Changing a nanobody against an archaeal very short patch repair endonuclease

Target, very short patch repair endonuclease from Archaea: MVSRSPPASSPAVRKVMQGNKSKDTTPELHLRYALREAGFPGYRLHWRISDEEGRYVCRPDISYPGRKLAIFVHGCFWHRCQKCNLPMPKTNQEYWKDKFTRNQIRDSRKRSEIERLGWKVLVIWECELKNLQMDELVRSIPT

Starting nanobody, numbered sequentially along the chain: EVQLVESGGGVVQPGGSLRLSCVASRITYFLQGMAWYRQTPGNQRDWLATISIFGRTNYADSVKGRFTVSRDNAKNTVYLQMNSLRPEDTALYYCRDDLYGYWGQGTLVTVSS

A model of the two together, with the target as the first chain:
Amino acid sequence: MVSRSPPASSPAVRKVMQGNKSKDTTPELHLRYALREAGFPGYRLHWRISDEEGRYVCRPDISYPGRKLAIFVHGCFWHRCQKCNLPMPKTNQEYWKDKFTRNQIRDSRKRSEIERLGWKVLVIWECELKNLQMDELVRSIPT
Amino acid sequence: EVQLVESGGGVVQPGGSLRLSCVASRITYFLQGMAWYRQTPGNQRDWLATISIFGRTNYADSVKGRFTVSRDNAKNTVYLQMNSLRPEDTALYYCRDDLYGYWGQGTLVTVSS
């Protein structure tokens, strides 16, 4: 029997719960809810993917280890979503250009490594989660 | 390291149709959000259409109603169906990966009498 968390009883407790909900009601939480509704409830959070020698590779936002599916939710600013095409910060542009480039290289290397280990990678942009429909989600899941 | 591969280009008469395909060179690379572009000599690449991993589409006004982007995730392929082709549609057509910005080599479409 799963015990229920108590109701918030003070401003401090309420703030912590709202903070957790804000972090958990981010695009990742929205996607987790949609996955359960779409018939894919068995995901793991922060599942550690290791290489053949046990060395750390990554922890996807959402994973299905049994079918080796890793799901990443990308913020549109930090991962440079072409659809949103958000402007770069106007100051320190060389710093930001380098930072985004390094992020992209790191992401690509992690993806290549887990794909070599037999995982499929699904990347979902934050902007794509707005008004997500179940049939859209079902069709996006690799088999 | 990943290269996108376009195919399906060719020569067609005005009013004709073509279907372009885009796949990844590495079989383990599952296609994400993708976009189609085209380029004529001396010009920058023009955005035509975008399709998300969820199949949501968006189109440039110049091709809306004539071009349809679609995907078949079971085949890991994205398509561009081009109908009612016009001479001004003659261009090198590229698909582009939204995640890392990978491009393909392009496939040539020529619309002429």

All structures and binding outcomes here were computed, and none was measured.

1. All told, the S52K, R56M variant was predicted to bind far more weakly than the starting design. In the binder's CDR2, R56 had hydrogen-bonded to the backbone of target E128, K130 and N131 and formed a salt bridge with E136, while S52 only grazed E128. Methionine cannot supply that polar network, which was a likely cause, but the variant gave no reliable pose to check. The start remained the working design.

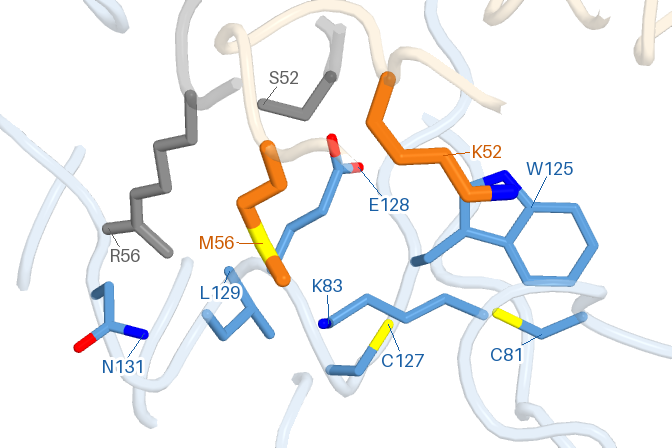
R56M and S52K near target K83, W125, E128 and N131, with old side chains gray, new ones orange and target residues blue. The close-ups each come from a single predicted structure, whose polar contacts are dashed; the text follows the consensus of the predictions, so the two can differ.

2. So, S52R with R56A versus the working design: predicted binding was far weaker. Alanine removed the long, charged side chain that had reached target E136 and the nearby loop, and the complex could not be modelled with confidence. An arginine at binder position 52 apparently did not substitute for one at 56, suggesting that placement mattered more than net charge.

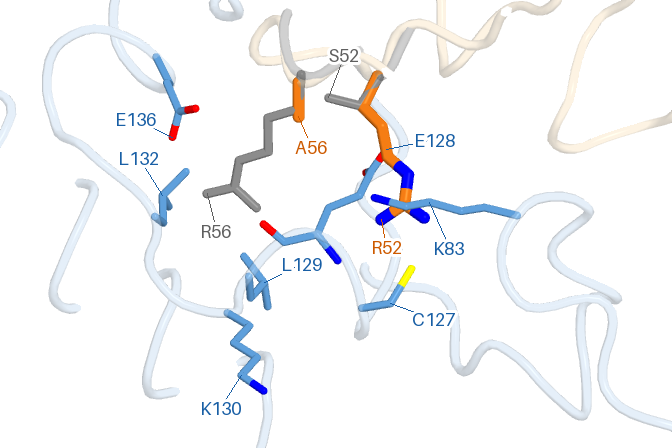
R56A and S52R laid onto the earlier pose, near target K83, E128, K130 and E136.

3. I'd call F30D with F54M a heavy loser for predicted binding. Binder F30, in CDR1, had rested against target P142, and F54, in CDR2, had filled a patch lined by I124, E128, L132, E136, L137 and S140. Aspartate suits nonpolar contacts poorly and methionine lacks a broad, rigid ring, so either could have hurt. No dependable pose emerged.

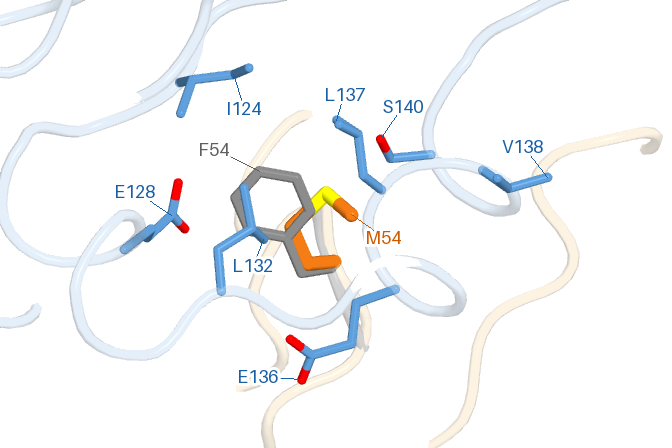
F54M laid onto the earlier pose, among target I124, L132, E136 and L137.

4. With R26G and R96G, the binder was predicted to bind about as strongly as the working design. R26 in CDR1 gave up its hydrogen bond to target S112 and salt bridge to E115, and R96 in CDR3 its hydrogen bond to Q82. The pose shifted: binder Y29 and F30 lost their contacts, while T28 met target E115 and L31 met K120 and P142, perhaps compensating. Neither change was kept.

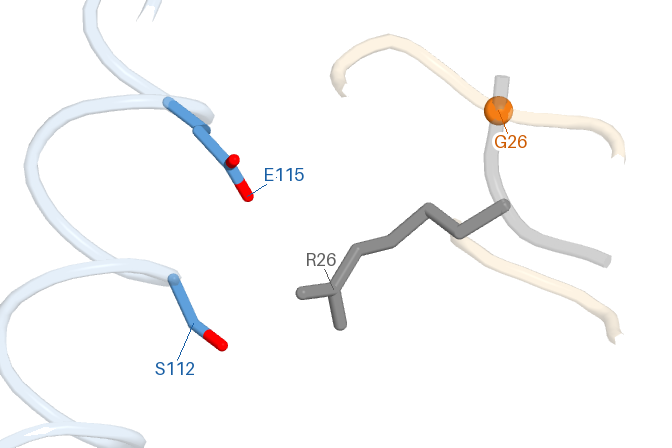
R26G beside target S112 and E115.

5. R26E with F54H made predicted binding far weaker, and no trustworthy pose was found. In the old arrangement, glutamate at binder position 26 would have faced target E115, turning attraction into repulsion. Histidine would have offered a smaller, more polar ring to target I124, L132 and L137. Both explanations were plausible, and this pair could not separate them.

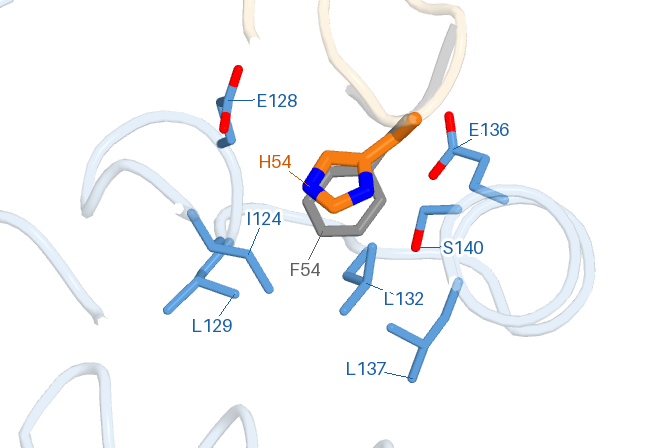
F54H laid onto the earlier pose, among target I124, E128, L132 and L137.

6. Relative to the working design, F54L with L99N weakened the predicted association. Binder L54 still touched target E128, L132 and E136 but no longer reached I124, L137 or S140. In CDR3, N99 traded leucine's packing against target V123 and W125 for a hydrogen bond to W125. Binder Q32 also lost contact with L122, and Y102 its bond to S108. Reduced nonpolar coverage probably outweighed the new bond.

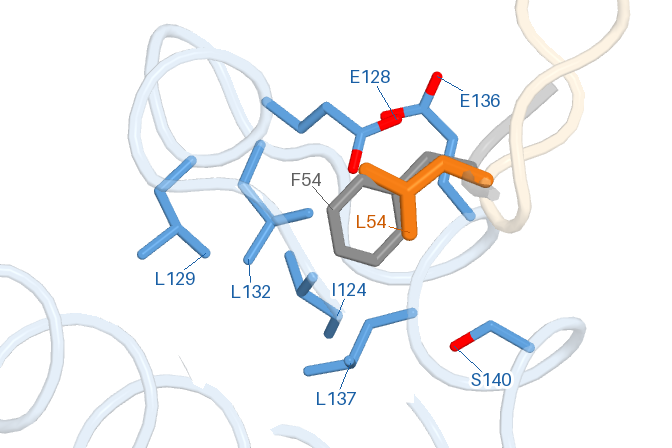
F54L among target I124, L132, E136, L137 and S140.

7. All told, the F54H, L99Q variant bound far more weakly in the prediction. Both changes put more polar side chains where the binder had covered hydrophobic surface, around target I124 and L132 for position 54, and V123 and W125 for position 99. Burying polar groups without partners is costly, though with the pose unresolved that remained an inference.

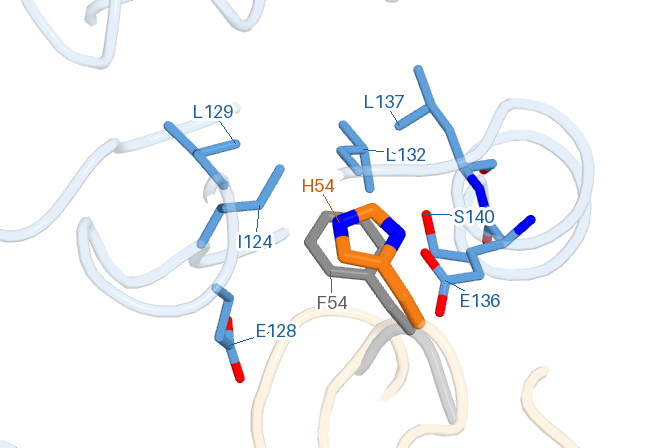
F54H overlaid on the earlier pose, near target I124, L132, E136 and S140.

8. So, F54W with Y100Q versus the working design: computed binding was much weaker, with no credible placement on the target. Binder Y100, in CDR3, had lain against D107, S108 and R111 along a target helix, and glutamine removed that flat aromatic surface. Tryptophan kept position 54 aromatic but may have been too bulky for its patch.

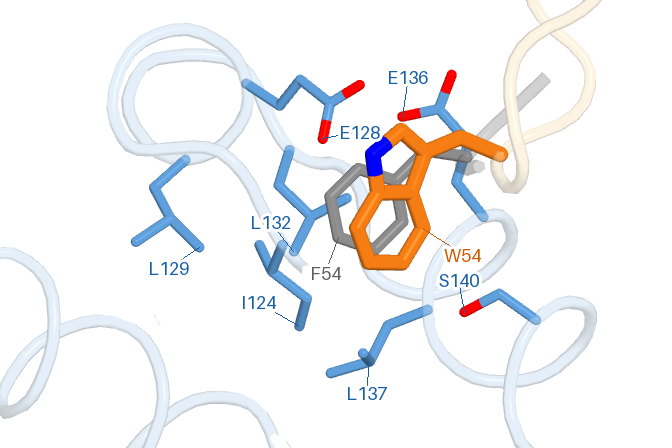
F54W among target I124, E128, L132 and L137.

9. I'd call Y29F with Y100F a loser for predicted binding, by a wide margin. Both binder tyrosines, in CDR1 and CDR3, had leaned on target R111, and each lost only its hydroxyl. Those hydroxyls may have suited the polar helix surface, but the earlier packing contacts did not explain so large a drop, and the variant's pose was uncertain.

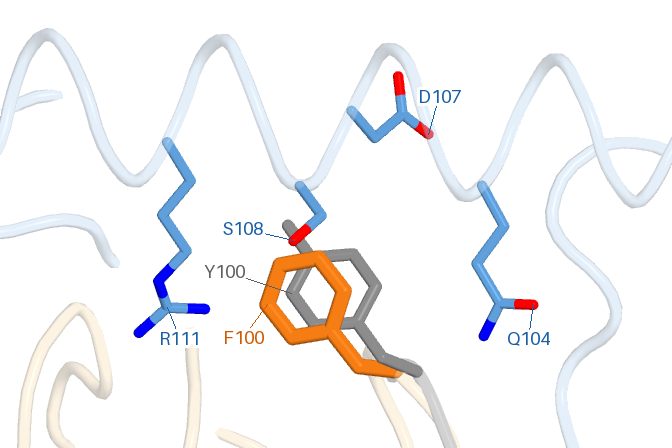
Y100F laid onto the earlier pose, beside target Q104, D107, S108 and R111.

10. With Q32N and G101I, the binder was predicted to bind more strongly, and this became the working design. In CDR1, the shorter N32 kept the hydrogen bonds to the backbone of target V121 and V123 and the contact with L122, but let go of R111. In CDR3, I101 settled against target Q104 and I105, where glycine had made no lasting contact. Binder D97 gained a salt bridge to R111, and D98 gained packing and a hydrogen bond with W125. Binder R96, L99 and Y102 lost their links to Q82, W125 and S108, respectively. Added helix coverage plausibly helped, but neither change was tested alone.

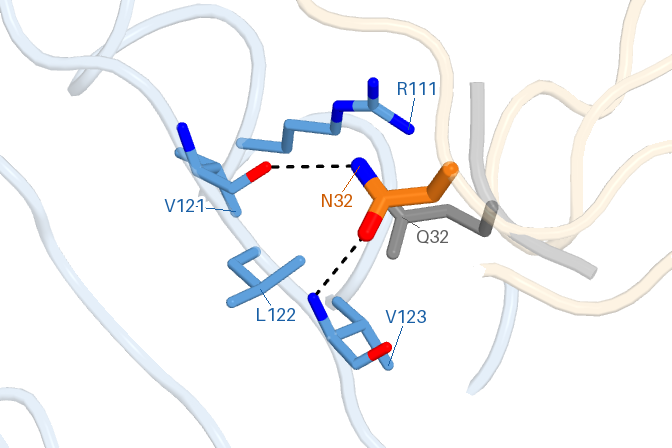
Q32N beside target R111, V121, L122 and V123.

11. Y29F with D97A made modelled binding weaker. In the new working design, binder Y29 had hydrogen-bonded to target R111 and touched both R111 and E115, while D97 paired with R111's charge. Neither replacement held a steady contact. Binder F30 lost its backbone bond to R111 and N32 its bonds to V121 and V123, although Y37 gained contact with Q82. Releasing R111 seemed to loosen the neighbouring interface too.

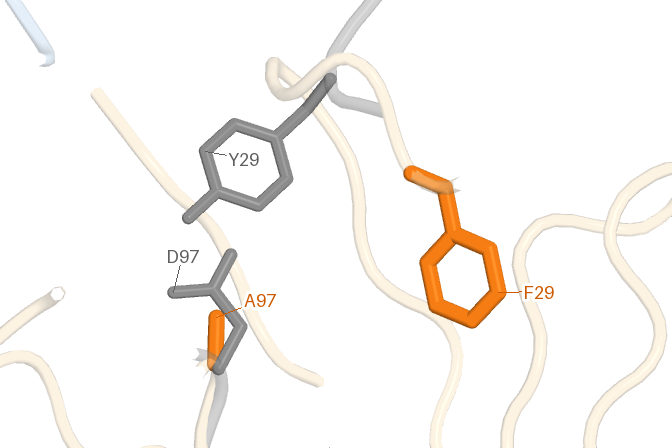
Y29F and D97A, with the old binder laid onto the new pose and no target residue close enough to draw.

12. Relative to the working design, L31I with R56F weakened the computed association. Binder position 31, in CDR1, made no persistent contact before or after. F56 lay against target E136 but could form neither arginine's salt bridge nor its hydrogen bonds to the backbone of E128, K130 and N131. That made position 56 the likelier cause.

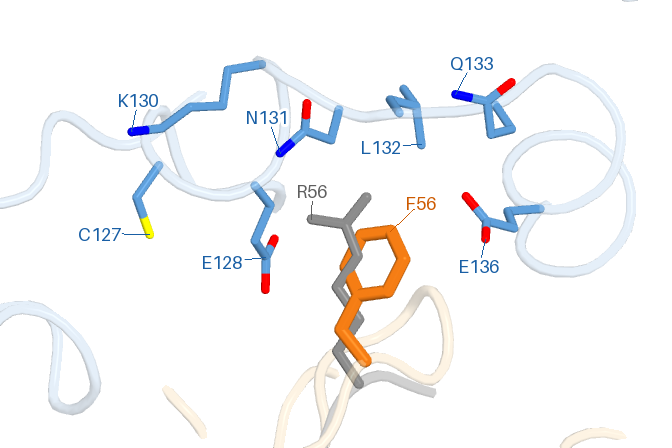
R56F near target E128, K130, N131 and E136.

13. All told, the Y29L, R56G variant was expected to bind far more weakly. Leucine could not reproduce binder Y29's hydrogen bond to target R111, and glycine left nothing to reach E136 or the adjoining loop. Removing polar anchors from separate parts of the site may have been why no convincing complex emerged.

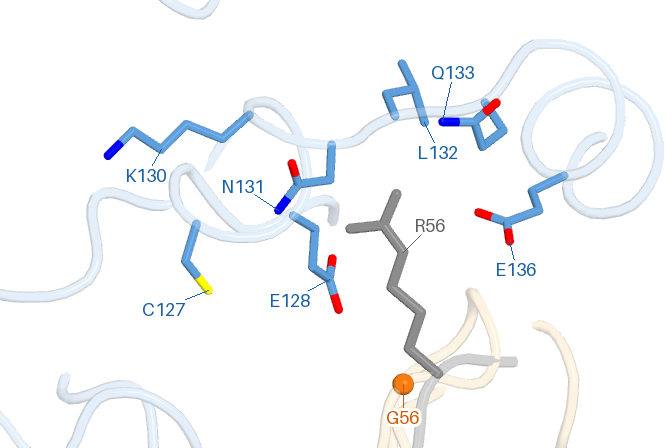
R56G near target E128, K130, N131 and E136.

14. So, S52A with D98K versus the working design: predicted binding was far weaker, and the pose could not be established. Binder S52 had merely brushed target E128, whereas D98 had packed against and hydrogen-bonded to W125. Lysine might have looked attractive near E128, but it was longer, could not accept a side-chain hydrogen bond, and may have been repelled by target K83.

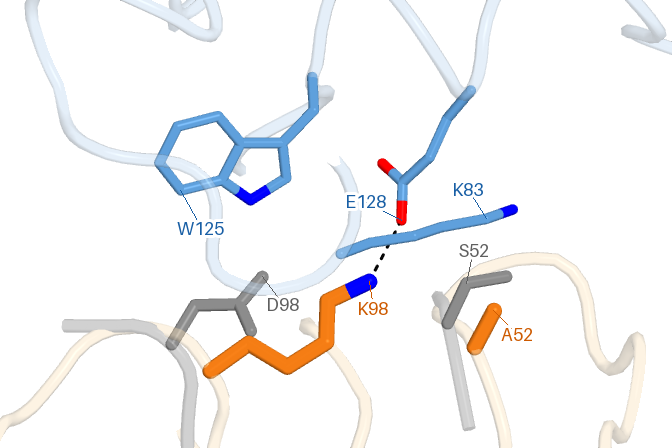
D98K and S52A near target K83, W125 and E128.

15. I'd call L31F with F54Y a big loser for modelled binding. Tyrosine added a hydroxyl to the binder ring that had nestled among target I124, L132 and L137, where it may have lacked room or a partner. Binder L31 had made no stable contact, but a larger residue could have disturbed CDR1. There was no reliable structure to decide between these.

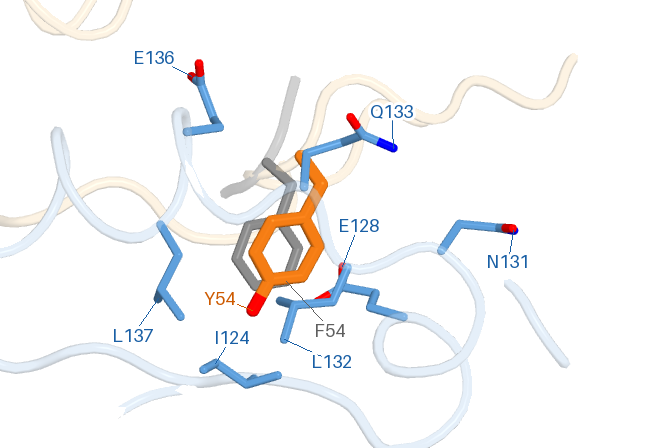
F54Y among target I124, L132, E136 and L137.

16. With I53W and F54L, the binder was predicted to bind about as well as the working design. Binder L54 touched only target L132 and E136. Its CDR2 neighbour W53 kept isoleucine's contact with L122, took over I124, L137 and S140, and hydrogen-bonded to E128. The larger residue apparently made up for the smaller one, but the pair was not carried forward.

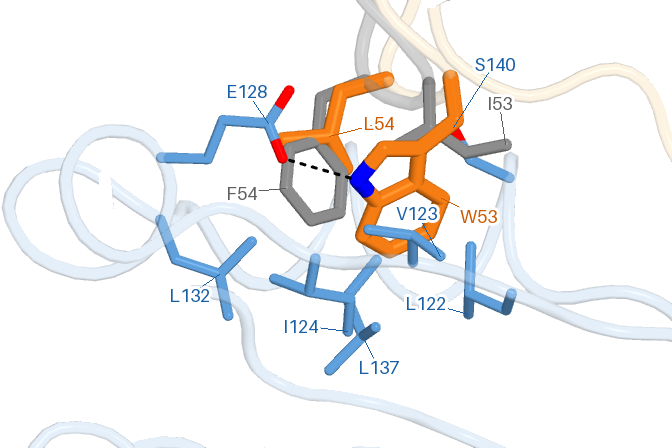
F54L and I53W among target L122, I124, E128, L132 and L137.

17. F30W with A35N made predicted binding stronger, and both CDR1 changes entered the working design. Binder W30 kept the backbone hydrogen bond to target R111 and the contact with P142, spread onto K120 and L122, and hydrogen-bonded to the backbone of S140. Position 35 only skimmed target Q82 either way, though framework W47 now rested on Q82. The contacts pointed toward the larger ring, without excluding an indirect contribution from N35.

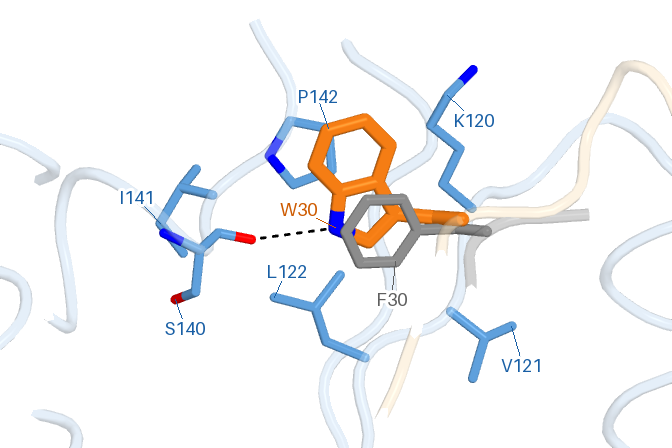
F30W beside target K120, L122, S140 and P142.

18. Relative to the working design, W30F with L99A strengthened the predicted association, and both were kept. Binder F30 touched target L122 and P142 but gave up K120 and the bonds to R111 and S140. A99 exchanged leucine's packing against target H74, R111 and V123 for a backbone hydrogen bond to R111. Binder I53 gained contact with I124 and a backbone bond to S140, and N58 reached K83. Binder T28 and Y37 lost hydrogen bonds to E115 and Q82, and Y29 its packing on R111. The smaller side chains may have let the binder reseat, though these mixed contacts did not clearly explain the gain.

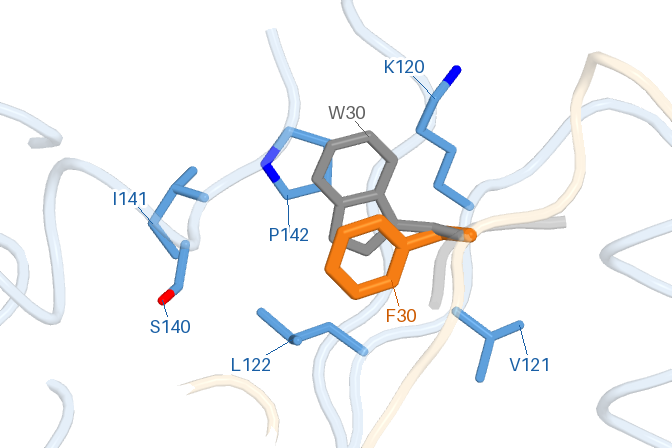
W30F beside target K120, L122, S140 and P142.

The best design overall carried Q32N, A35N, L99A and G101I, had a confidently modelled interface, and was predicted to bind far better than the start: EVQLVESGGGVVQPGGSLRLSCVASRITYFLNGMNWYRQTPGNQRDWLATISIFGRTNYADSVKGRFTVSRDNAKNTVYLQMNSLRPEDTALYYCRDDAYIYWGQGTLVTVSS

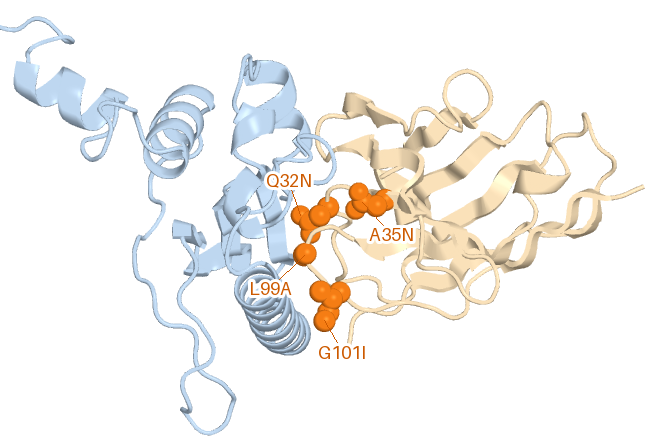
The final complex, with the target pale blue, the binder pale orange and side chains that differ from the start as orange spheres.

For this target, the predictions favored a CDR2 with a hydrophobic anchor beside a charged one. Binder F54 covered the patch around target I124 and L132, and R56 engaged E136 and the backbone of E128, K130 and N131. Every variant that replaced R56 fared worse, as did every one that replaced F54, except when W53 covered the vacated surface.

In CDR1, they favored an amide at 32 bonding to the backbone of target V121 and V123, and an aromatic ring at 30 over L122 and P142. In CDR3, the preferred combination was D98 against target W125, a small residue at 99 with its backbone bonded to R111, and Y100 and a hydrophobic I101 along the helix from Q104 to S112. Binder R26 and R96 could be dropped together at little predicted cost.

The predictions argued against polar or larger rings at binder position 54, charge reversal at 26 or 98, an acid at 30, and replacing the tyrosines at 29 and 100. Because all changes came in pairs, these preferences were firmest at 54 and 56, where several variants agreed.